The target is a STAS/SEC14 domain-containing protein from Flavobacteriales.

Target sequence: MSNLLTFPFGKVTVHDNYIIVVMNEGIVVTPDFNSVLEDIAKTYFSNKAFVYITHRINSYSVDPNIYFKTSQITNLKGFAVVTGDKLYRDNVALEKTFFSKPFKSFAQLNKAIDWANNLLESN

Starting nanobody, numbered sequentially along the chain: EVQLVESGGGLVQPGGSLRLSCAASGGTFSTARMGWFRQAPGKEREFVAAIIVSSGRTAYADSVKGRFTISADNSKNTAYLQMNSLKPEDTAVYYCAKSVDVLRIDWGQGTLVTVSS

Modelled complex:
Amino acid sequence: MSNLLTFPFGKVTVHDNYIIVVMNEGIVVTPDFNSVLEDIAKTYFSNKAFVYITHRINSYSVDPNIYFKTSQITNLKGFAVVTGDKLYRDNVALEKTFFSKPFKSFAQLNKAIDWANNLLESN
Amino acid sequence: EVQLVESGGGLVQPGGSLRLSCAASGGTFSTARMGWFRQAPGKEREFVAAIIVSSGRTAYADSVKGRFTISADNSKNTAYLQMNSLKPEDTAVYYCAKSVDVLRIDWGQGTLVTVSS
């Protein structure tokens, strides 16, 4: 059973081993998001690892300074981006360089979920 | 429309230096991620260096750490790549990249760097 959380920036669906984040059209993701993510990590994943999956359906901007803070969340073990065919490897190439934990892009959500589960099994 | 114009490529001897420039026009520069990638003949494009313009935070490929320095000048909307201690394996077309929106990355046309004795 997954939990759906709704915020001004978008929606977060919490699963056993991962979260799926869909950001709203036109927002700027700011440091406020890190506080929300830290609360989710603490509330739903207290004593276990998880993977952050962002499903990029909408156009939005990220303050890139948040990547460092996101990397510091101890039980966050990886970051997956689901972008579809137009937005695959090249589009995330710059973001990947600022994230210090496993970071991978996918065309399909089910592939990102498979990757997340495999990543956590090996740790 | 975002346009990226690279300059500064050329022929240089091993151990030499070059400075690449990437002049950006259109769109926002101050909140951008700027980067350099390179592609040698027969190889895939590979990451070289990146900078977050607003904070100055940088990242480098292991193969260039200590030799290359990326910087940005917000007043000129320009990113730079200072390449020192160049080696023959640095020979490639160097591409500037810019990203602000998560659904978009813009590329320049490339500038050729040849390191040869």

All structures and binding outcomes described here are computed predictions, and none comes from an assay.

## Mutant 1: R57K and A59G

The R57K/A59G mutant is predicted to bind more strongly than the starting design. In CDR2, Lys57 rests against target Phe68 as the arginine did, while Gly59 largely gives up the alanine's contact with target Thr97 and Phe98. Binder Phe37 now reaches target Asp90, and binder Ile52 reaches target Tyr67. Removing a methyl group may let the surfaces settle differently, though neither change is tested alone. This mutant becomes the template, the design on which further changes are made.

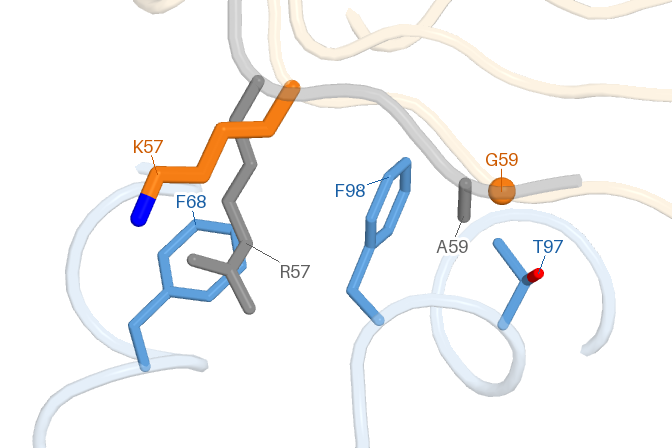
R57K and A59G beside target Phe68, Thr97 and Phe98, with old side chains gray, new ones orange and target residues blue. Only one of the repeated predictions is pictured each time, with dashes for its possible hydrogen bonds; some don't hold up in repeat predictions, and the text doesn't count them.

## Mutant 2: R33K and T58A

With R33K and T58A, affinity will probably stay put. Lys33 in CDR1 keeps the arginine's hydrogen bond to target Tyr67 and adds contact with target Pro64 and Phe98, while binder Ile52 loses Tyr67. Binder residue 58 only grazes Phe98 in either form. One long, basic side chain apparently substitutes for another, and the template is unchanged.

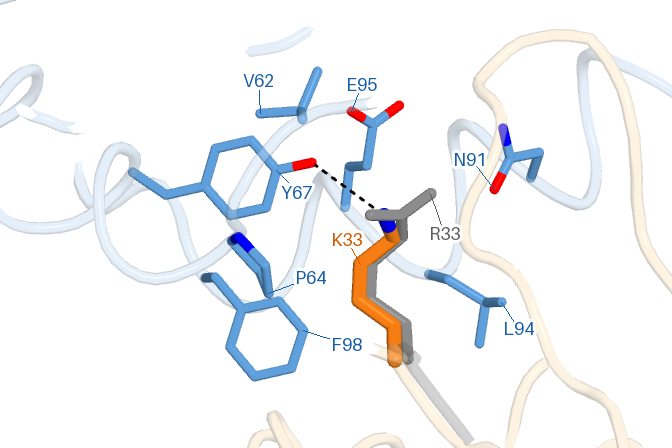
R33K among target Pro64, Tyr67, Glu95 and Phe98.

## Mutant 3: I52D

With I52D in place, the nanobody is expected to bind far worse. Ile52 in CDR2 lies against target Pro64, Tyr67, Phe68 and Phe98, of which aspartate retains only Pro64 and Phe98. A carboxylate among these rings probably sheds water without finding a compensating partner. The template keeps Ile52.

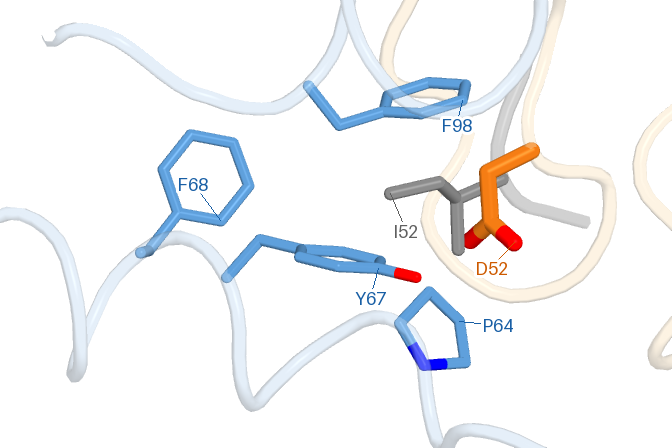
I52D with target Pro64, Tyr67, Phe68 and Phe98.

## Mutant 4: I105Y

If I105Y is made, modelled binding is much poorer. Ile105 in CDR3 touches target Asp90, Asn91 and Leu94. Tyrosine gains a hydrogen bond to the Asn91 backbone but leaves Asp90, which also loses its contact with binder Phe37 and its salt bridge to binder Arg45. Accommodating the hydroxyl-tipped ring may draw the framework away from this helix. The change is dropped.

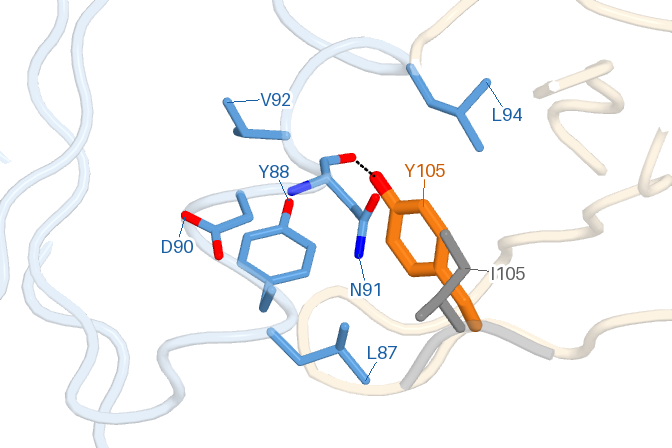
I105Y beside target Asp90, Asn91 and Leu94.

## Mutant 5: S99L and L103R

Together, S99L and L103R are predicted to help binding. In CDR3, Leu99 trades the serine's hydrogen bond to target Asn91 for packing against Asn91, Leu94 and Glu95. Arg103 preserves the leucine's contacts with target Asn58, Ser59 and Tyr88, and adds hydrogen bonds to the target backbone at Arg56 and Ile57. A salt bridge also forms between binder Glu44 and target Arg89.

Either change could be responsible: leucine offers nonpolar surface to the helix, while arginine offers hydrogen-bond donors to the loop. Both enter the template.

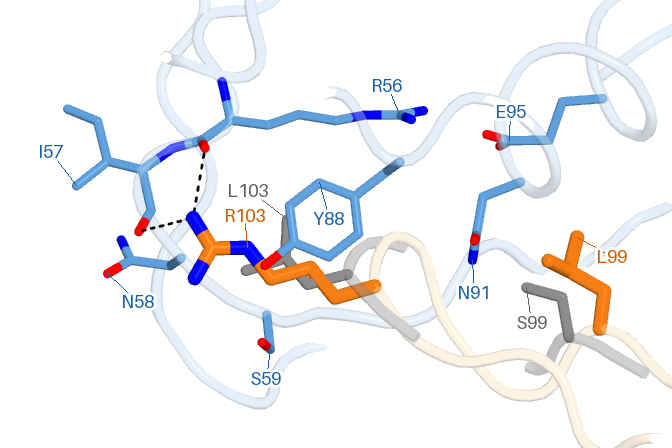
S99L and L103R with target Arg56, Ile57, Tyr88, Asn91 and Glu95.

## Mutant 6: L99Y and I105F

Set against the new template, the L99Y/I105F mutant is computed to be an equivalent binder. Tyr99 hydrogen-bonds to target Glu95 but surrenders the leucine's packing against target Asn91 and Leu94. Phe105 keeps the isoleucine's contacts and adds Leu94. Gains and losses may cancel, and a ring at binder position 105 appears tolerable in this pairing. Neither change is kept.

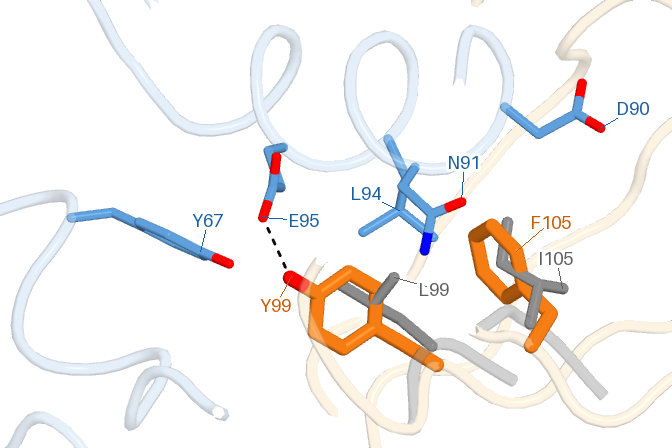
L99Y and I105F near target Asp90, Asn91, Leu94 and Glu95.

## Mutant 7: I52T and L99A

With I52T and L99A, affinity is expected to decrease. Thr52 holds target Pro64 and Phe98 but loses Tyr67. Ala99 scarcely reaches target Asn91 and Leu94, and no longer meets Glu95. Both changes remove nonpolar surface, which is the likely cost, although their shares cannot be separated. The template stands.

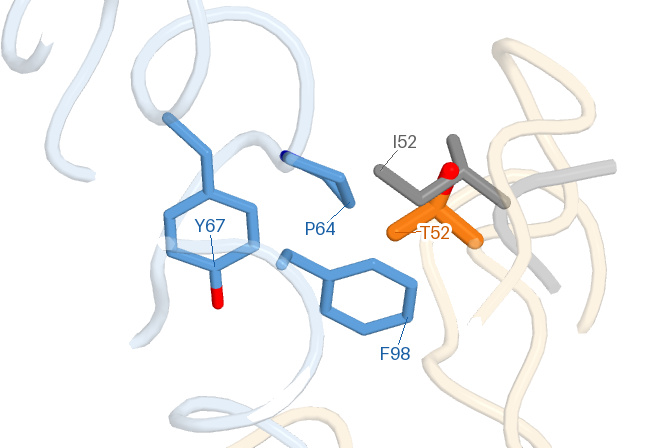
I52T beside target Pro64, Tyr67 and Phe98.

## Mutant 8: R33Y and T58V

Carrying R33Y and T58V, the nanobody is predicted to bind about as well as the template. Arg33 hydrogen-bonds to target Tyr67 and the Val62 backbone. Tyr33 instead bonds to the backbone of target Leu94 and lies against Pro64, Leu94 and Phe98, while binder residue 58 remains peripheral. This looks like an even exchange, and it is not adopted.

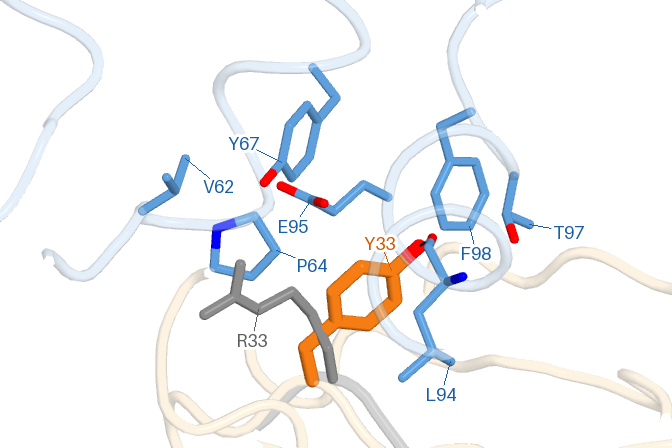
R33Y among target Val62, Pro64, Tyr67, Leu94 and Phe98.

## Mutant 9: G35L and I52S

If G35L and I52S are made, predicted binding is far poorer. The complex cannot be modelled reliably, so the new contacts are unknown. In the template, binder Gly35 just brushes target Leu94, where a leucine might crowd the interface, and serine would remove much of the nonpolar surface of binder Ile52. Both changes are discarded.

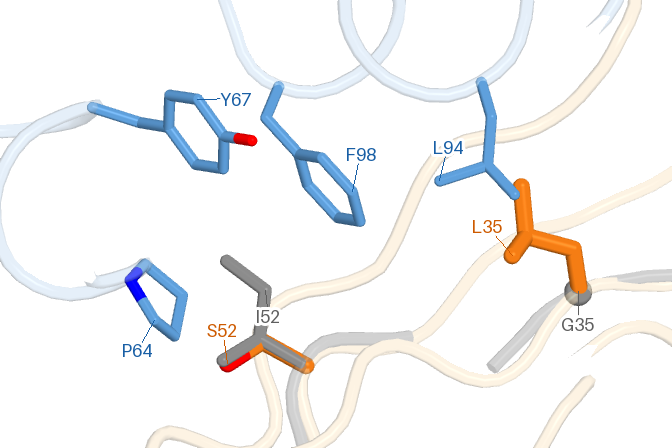
G35L and I52S laid onto the template's pose, with target Pro64, Tyr67, Leu94 and Phe98.

## Mutant 10: A50L and I52M

The A50L and I52M changes are expected to hurt binding severely, and no dependable binding geometry emerges. In the template, binder Ala50 touches target Leu94 and shares target Phe98 with binder Ile52. Both replacements are hydrophobic, so the difficulty may lie in size or shape around that ring. Neither is retained.

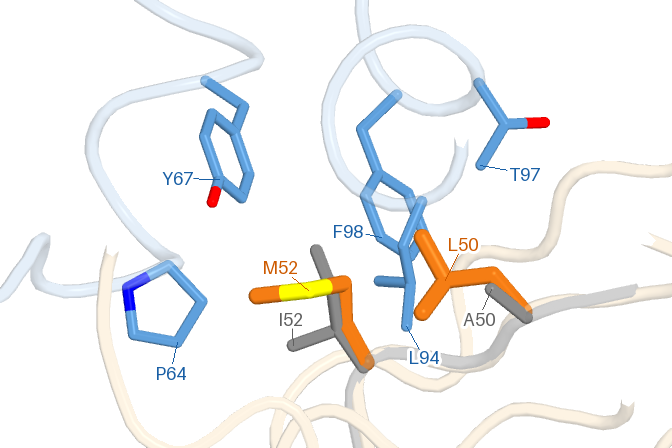
A50L and I52M laid onto the template's pose, near target Pro64, Leu94 and Phe98.

## Mutant 11: I105V

The I105V mutant is modelled as a weaker binder than the template. Valine still meets target Asp90 and Asn91 and even adds Leu94, so its own contacts do not explain the result. The cost may be indirect, since binder Glu44 loses its salt bridge to target Arg89 and binder Ala50 parts from Leu94. Ile105 stays.

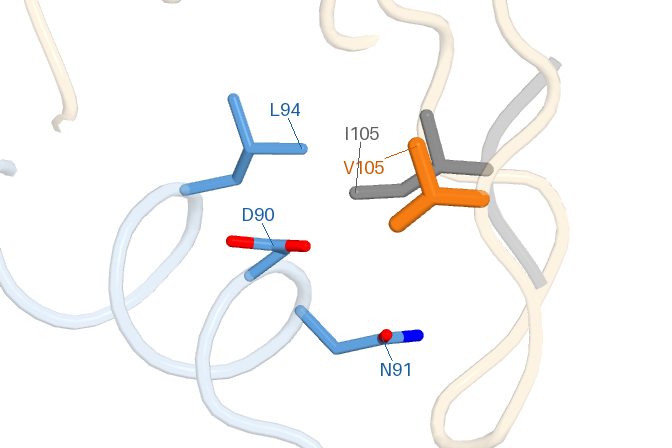
I105V with target Asp90, Asn91 and Leu94.

## Mutant 12: T31N

After T31N, predicted affinity is essentially unchanged. Threonine and asparagine at this CDR1 position both merely skim target Pro64, so the side chain probably contributes little. The template keeps Thr31.

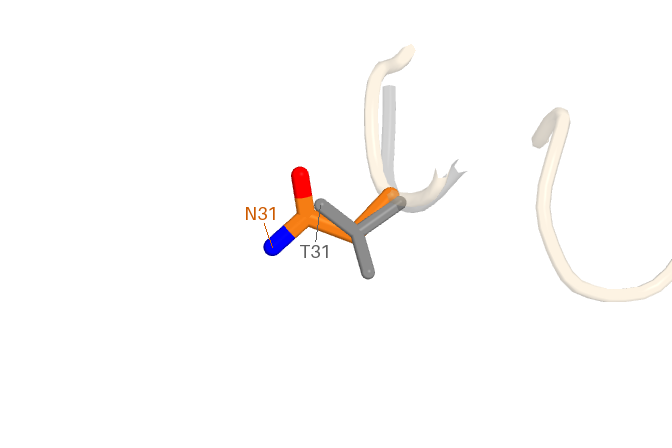
T31N, with no target residue close enough to be drawn.

## Mutant 13: I52F and G59Q

With I52F and G59Q in place, the nanobody is expected to bind much worse, and its position on the target is uncertain. In the template, binder Ile52 rests on target Phe98, and binder Gly59 lies at the edge of the same ring. Enlarging both may overfill that space. The pair is set aside.

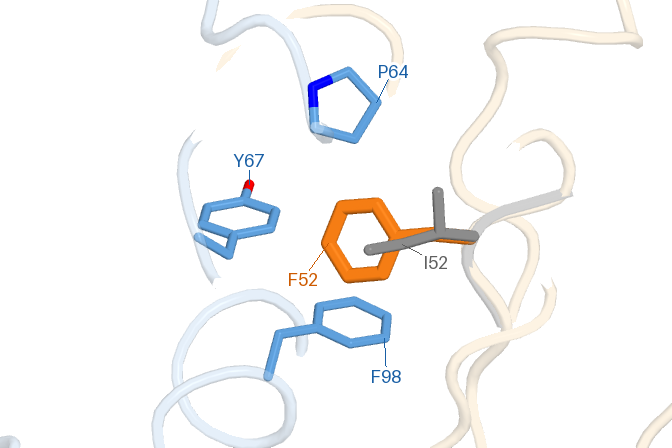
I52F laid onto the template's pose, beside target Pro64, Tyr67 and Phe98.

## Mutant 14: R33F and G35R

If R33F and G35R are made, computed binding is far poorer, with no trustworthy model of the complex. Phenylalanine cannot reproduce the hydrogen bonds from binder Arg33 to target Val62 and Tyr67. However, mutant 8 tolerates a ring there, so suspicion falls more on binder Arg35, which would bring bulk and charge close to target Leu94. The template is unchanged.

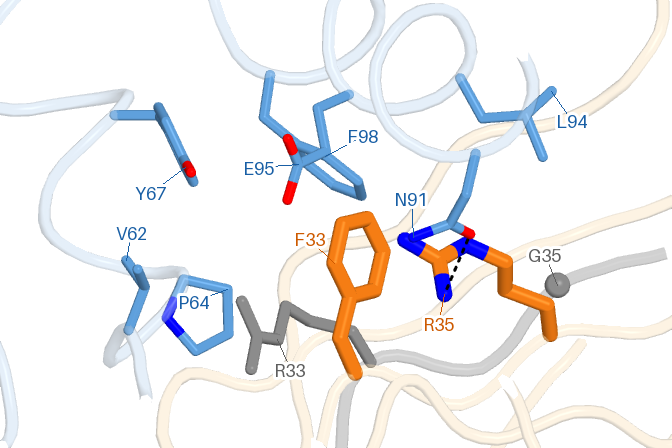
R33F and G35R with target Val62, Tyr67, Leu94 and Phe98.

## Mutant 15: R33M and R103I

Together, R33M and R103I are predicted to be neutral for binding. Met33 gives up the arginine's hydrogen bonds but extends its packing from target Pro64 and Tyr67 to Leu94 and Phe98. Ile103 keeps target Ser59 and Tyr88, losing Asn58 and the bonds to the Arg56 and Ile57 backbone. A gain at one site could be masking a loss at the other. The pair is not adopted.

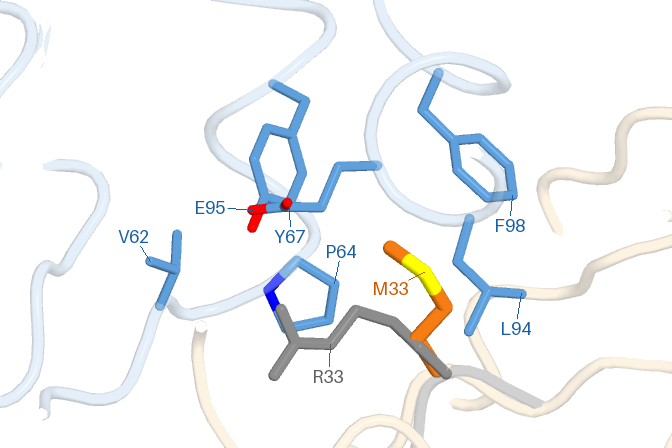
R33M among target Pro64, Tyr67, Leu94 and Phe98.

## Mutant 16: V100T and I105N

The V100T/I105N mutant is predicted to be a far weaker binder than the template. Binder residue 100, previously marginal, gains a backbone hydrogen bond to target Ser61. Asn105 replaces packing against target Asp90 and Asn91 with a hydrogen bond to Asn91, and the salt bridge from binder Glu44 to target Arg89 disappears. The new bonds, which compete with water, probably cannot repay these losses. Both changes are dropped.

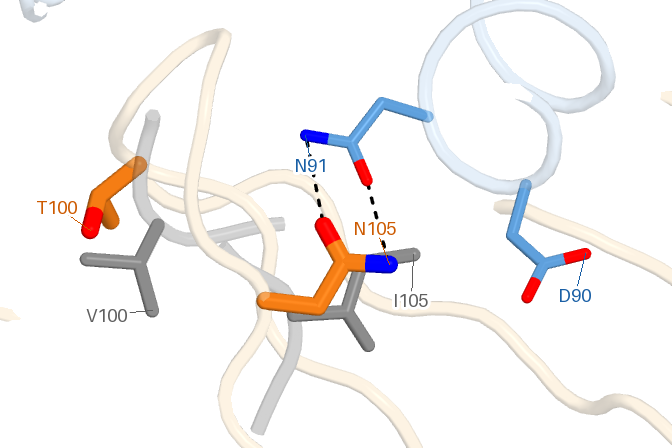
V100T and I105N with target Asp90 and Asn91.

## Mutant 17: K57G and I105V

With K57G and I105V, affinity is expected to fall. Binder residue 57 hardly meets target Phe98 before or after, whereas Val105 loses target Asp90 and picks up Leu94. Since I105V is unfavorable alone, it may account for the decline. The template stands.

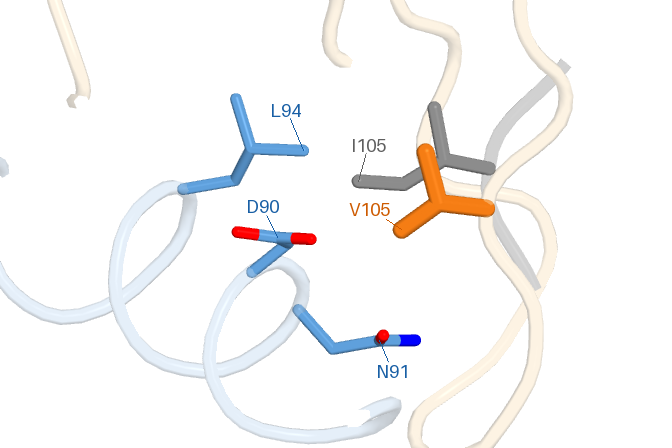
I105V beside target Asp90, Asn91 and Leu94.

## Mutant 18: R33M

With R33M alone, the nanobody is predicted to bind better. Methionine forfeits the hydrogen bonds to target Val62 and Tyr67 but spans target Pro64, Tyr67, Leu94 and Phe98, a largely nonpolar cluster that plausibly suits a flexible, uncharged chain. Binder Ser54 and Ser55 also gain hydrogen bonds to target Asn65. Met33 joins the template.

Mutant 15 differs from this one only by R103I and shows no gain, which suggests that binder Arg103 and its bonds to the target backbone matter.

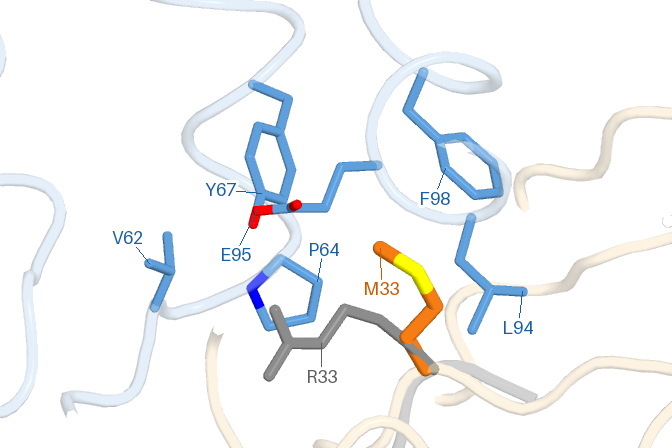
R33M with target Val62, Pro64, Tyr67, Leu94 and Phe98.

## Mutant 19: I52A and V102A

If I52A and V102A are made, modelled binding is much poorer. Ala52 keeps target Pro64 and Phe98 but loses Asn65. Ala102 in CDR3 preserves the backbone pairing with target Tyr60, and exchanges a hydrogen bond to target Asn91 for one to Arg56. Although many contacts persist, the smaller side chains probably bury less surface. Neither change is kept.

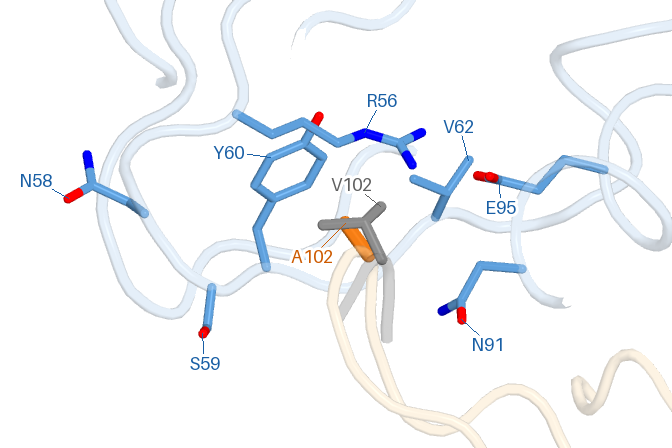
V102A near target Arg56, Tyr60 and Asn91.

## The resulting design

The best design overall is mutant 18, which carries R33M, R57K, A59G, S99L and L103R. It is predicted to bind far better than the starting nanobody, and its interface is modelled with confidence.

Final sequence: EVQLVESGGGLVQPGGSLRLSCAASGGTFSTAMMGWFRQAPGKEREFVAAIIVSSGKTGYADSVKGRFTISADNSKNTAYLQMNSLKPEDTAVYYCAKLVDVRRIDWGQGTLVTVSS

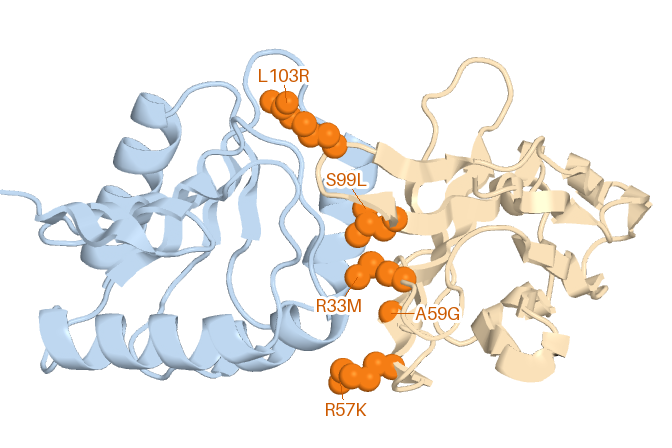
The whole final complex, with the target pale blue, the binder pale orange and side chains that differ from the start as orange spheres.

## What the target asks of a binder

Around target Pro64, Tyr67, Leu94 and Phe98, the predictions favor closely fitted nonpolar side chains: methionine at binder position 33 and isoleucine at 52. Every mutant that replaces Ile52 fares worse, though only aspartate is tested alone. Binder Ser54 and Ser55 supply hydrogen bonds to target Asn65 at the edge of this patch.

In CDR3, the predictions favor Leu99 and Ile105 against the helix bearing target Asn91 and Leu94, Val102 paired with target Tyr60, and Arg103 donating hydrogen bonds to the target's loop backbone. The binder framework completes the interface, with Phe37, Phe47 and Trp107 against the same helix and Arg45 bridging to target Asp90.

Binder positions 31 and 58 appear permissive. The changes to avoid are a charge at binder position 52, tyrosine or valine at 105, and probably asparagine there too. Added bulk at binder positions 35, 50 and 59 is also suspect, although that evidence comes only from paired changes.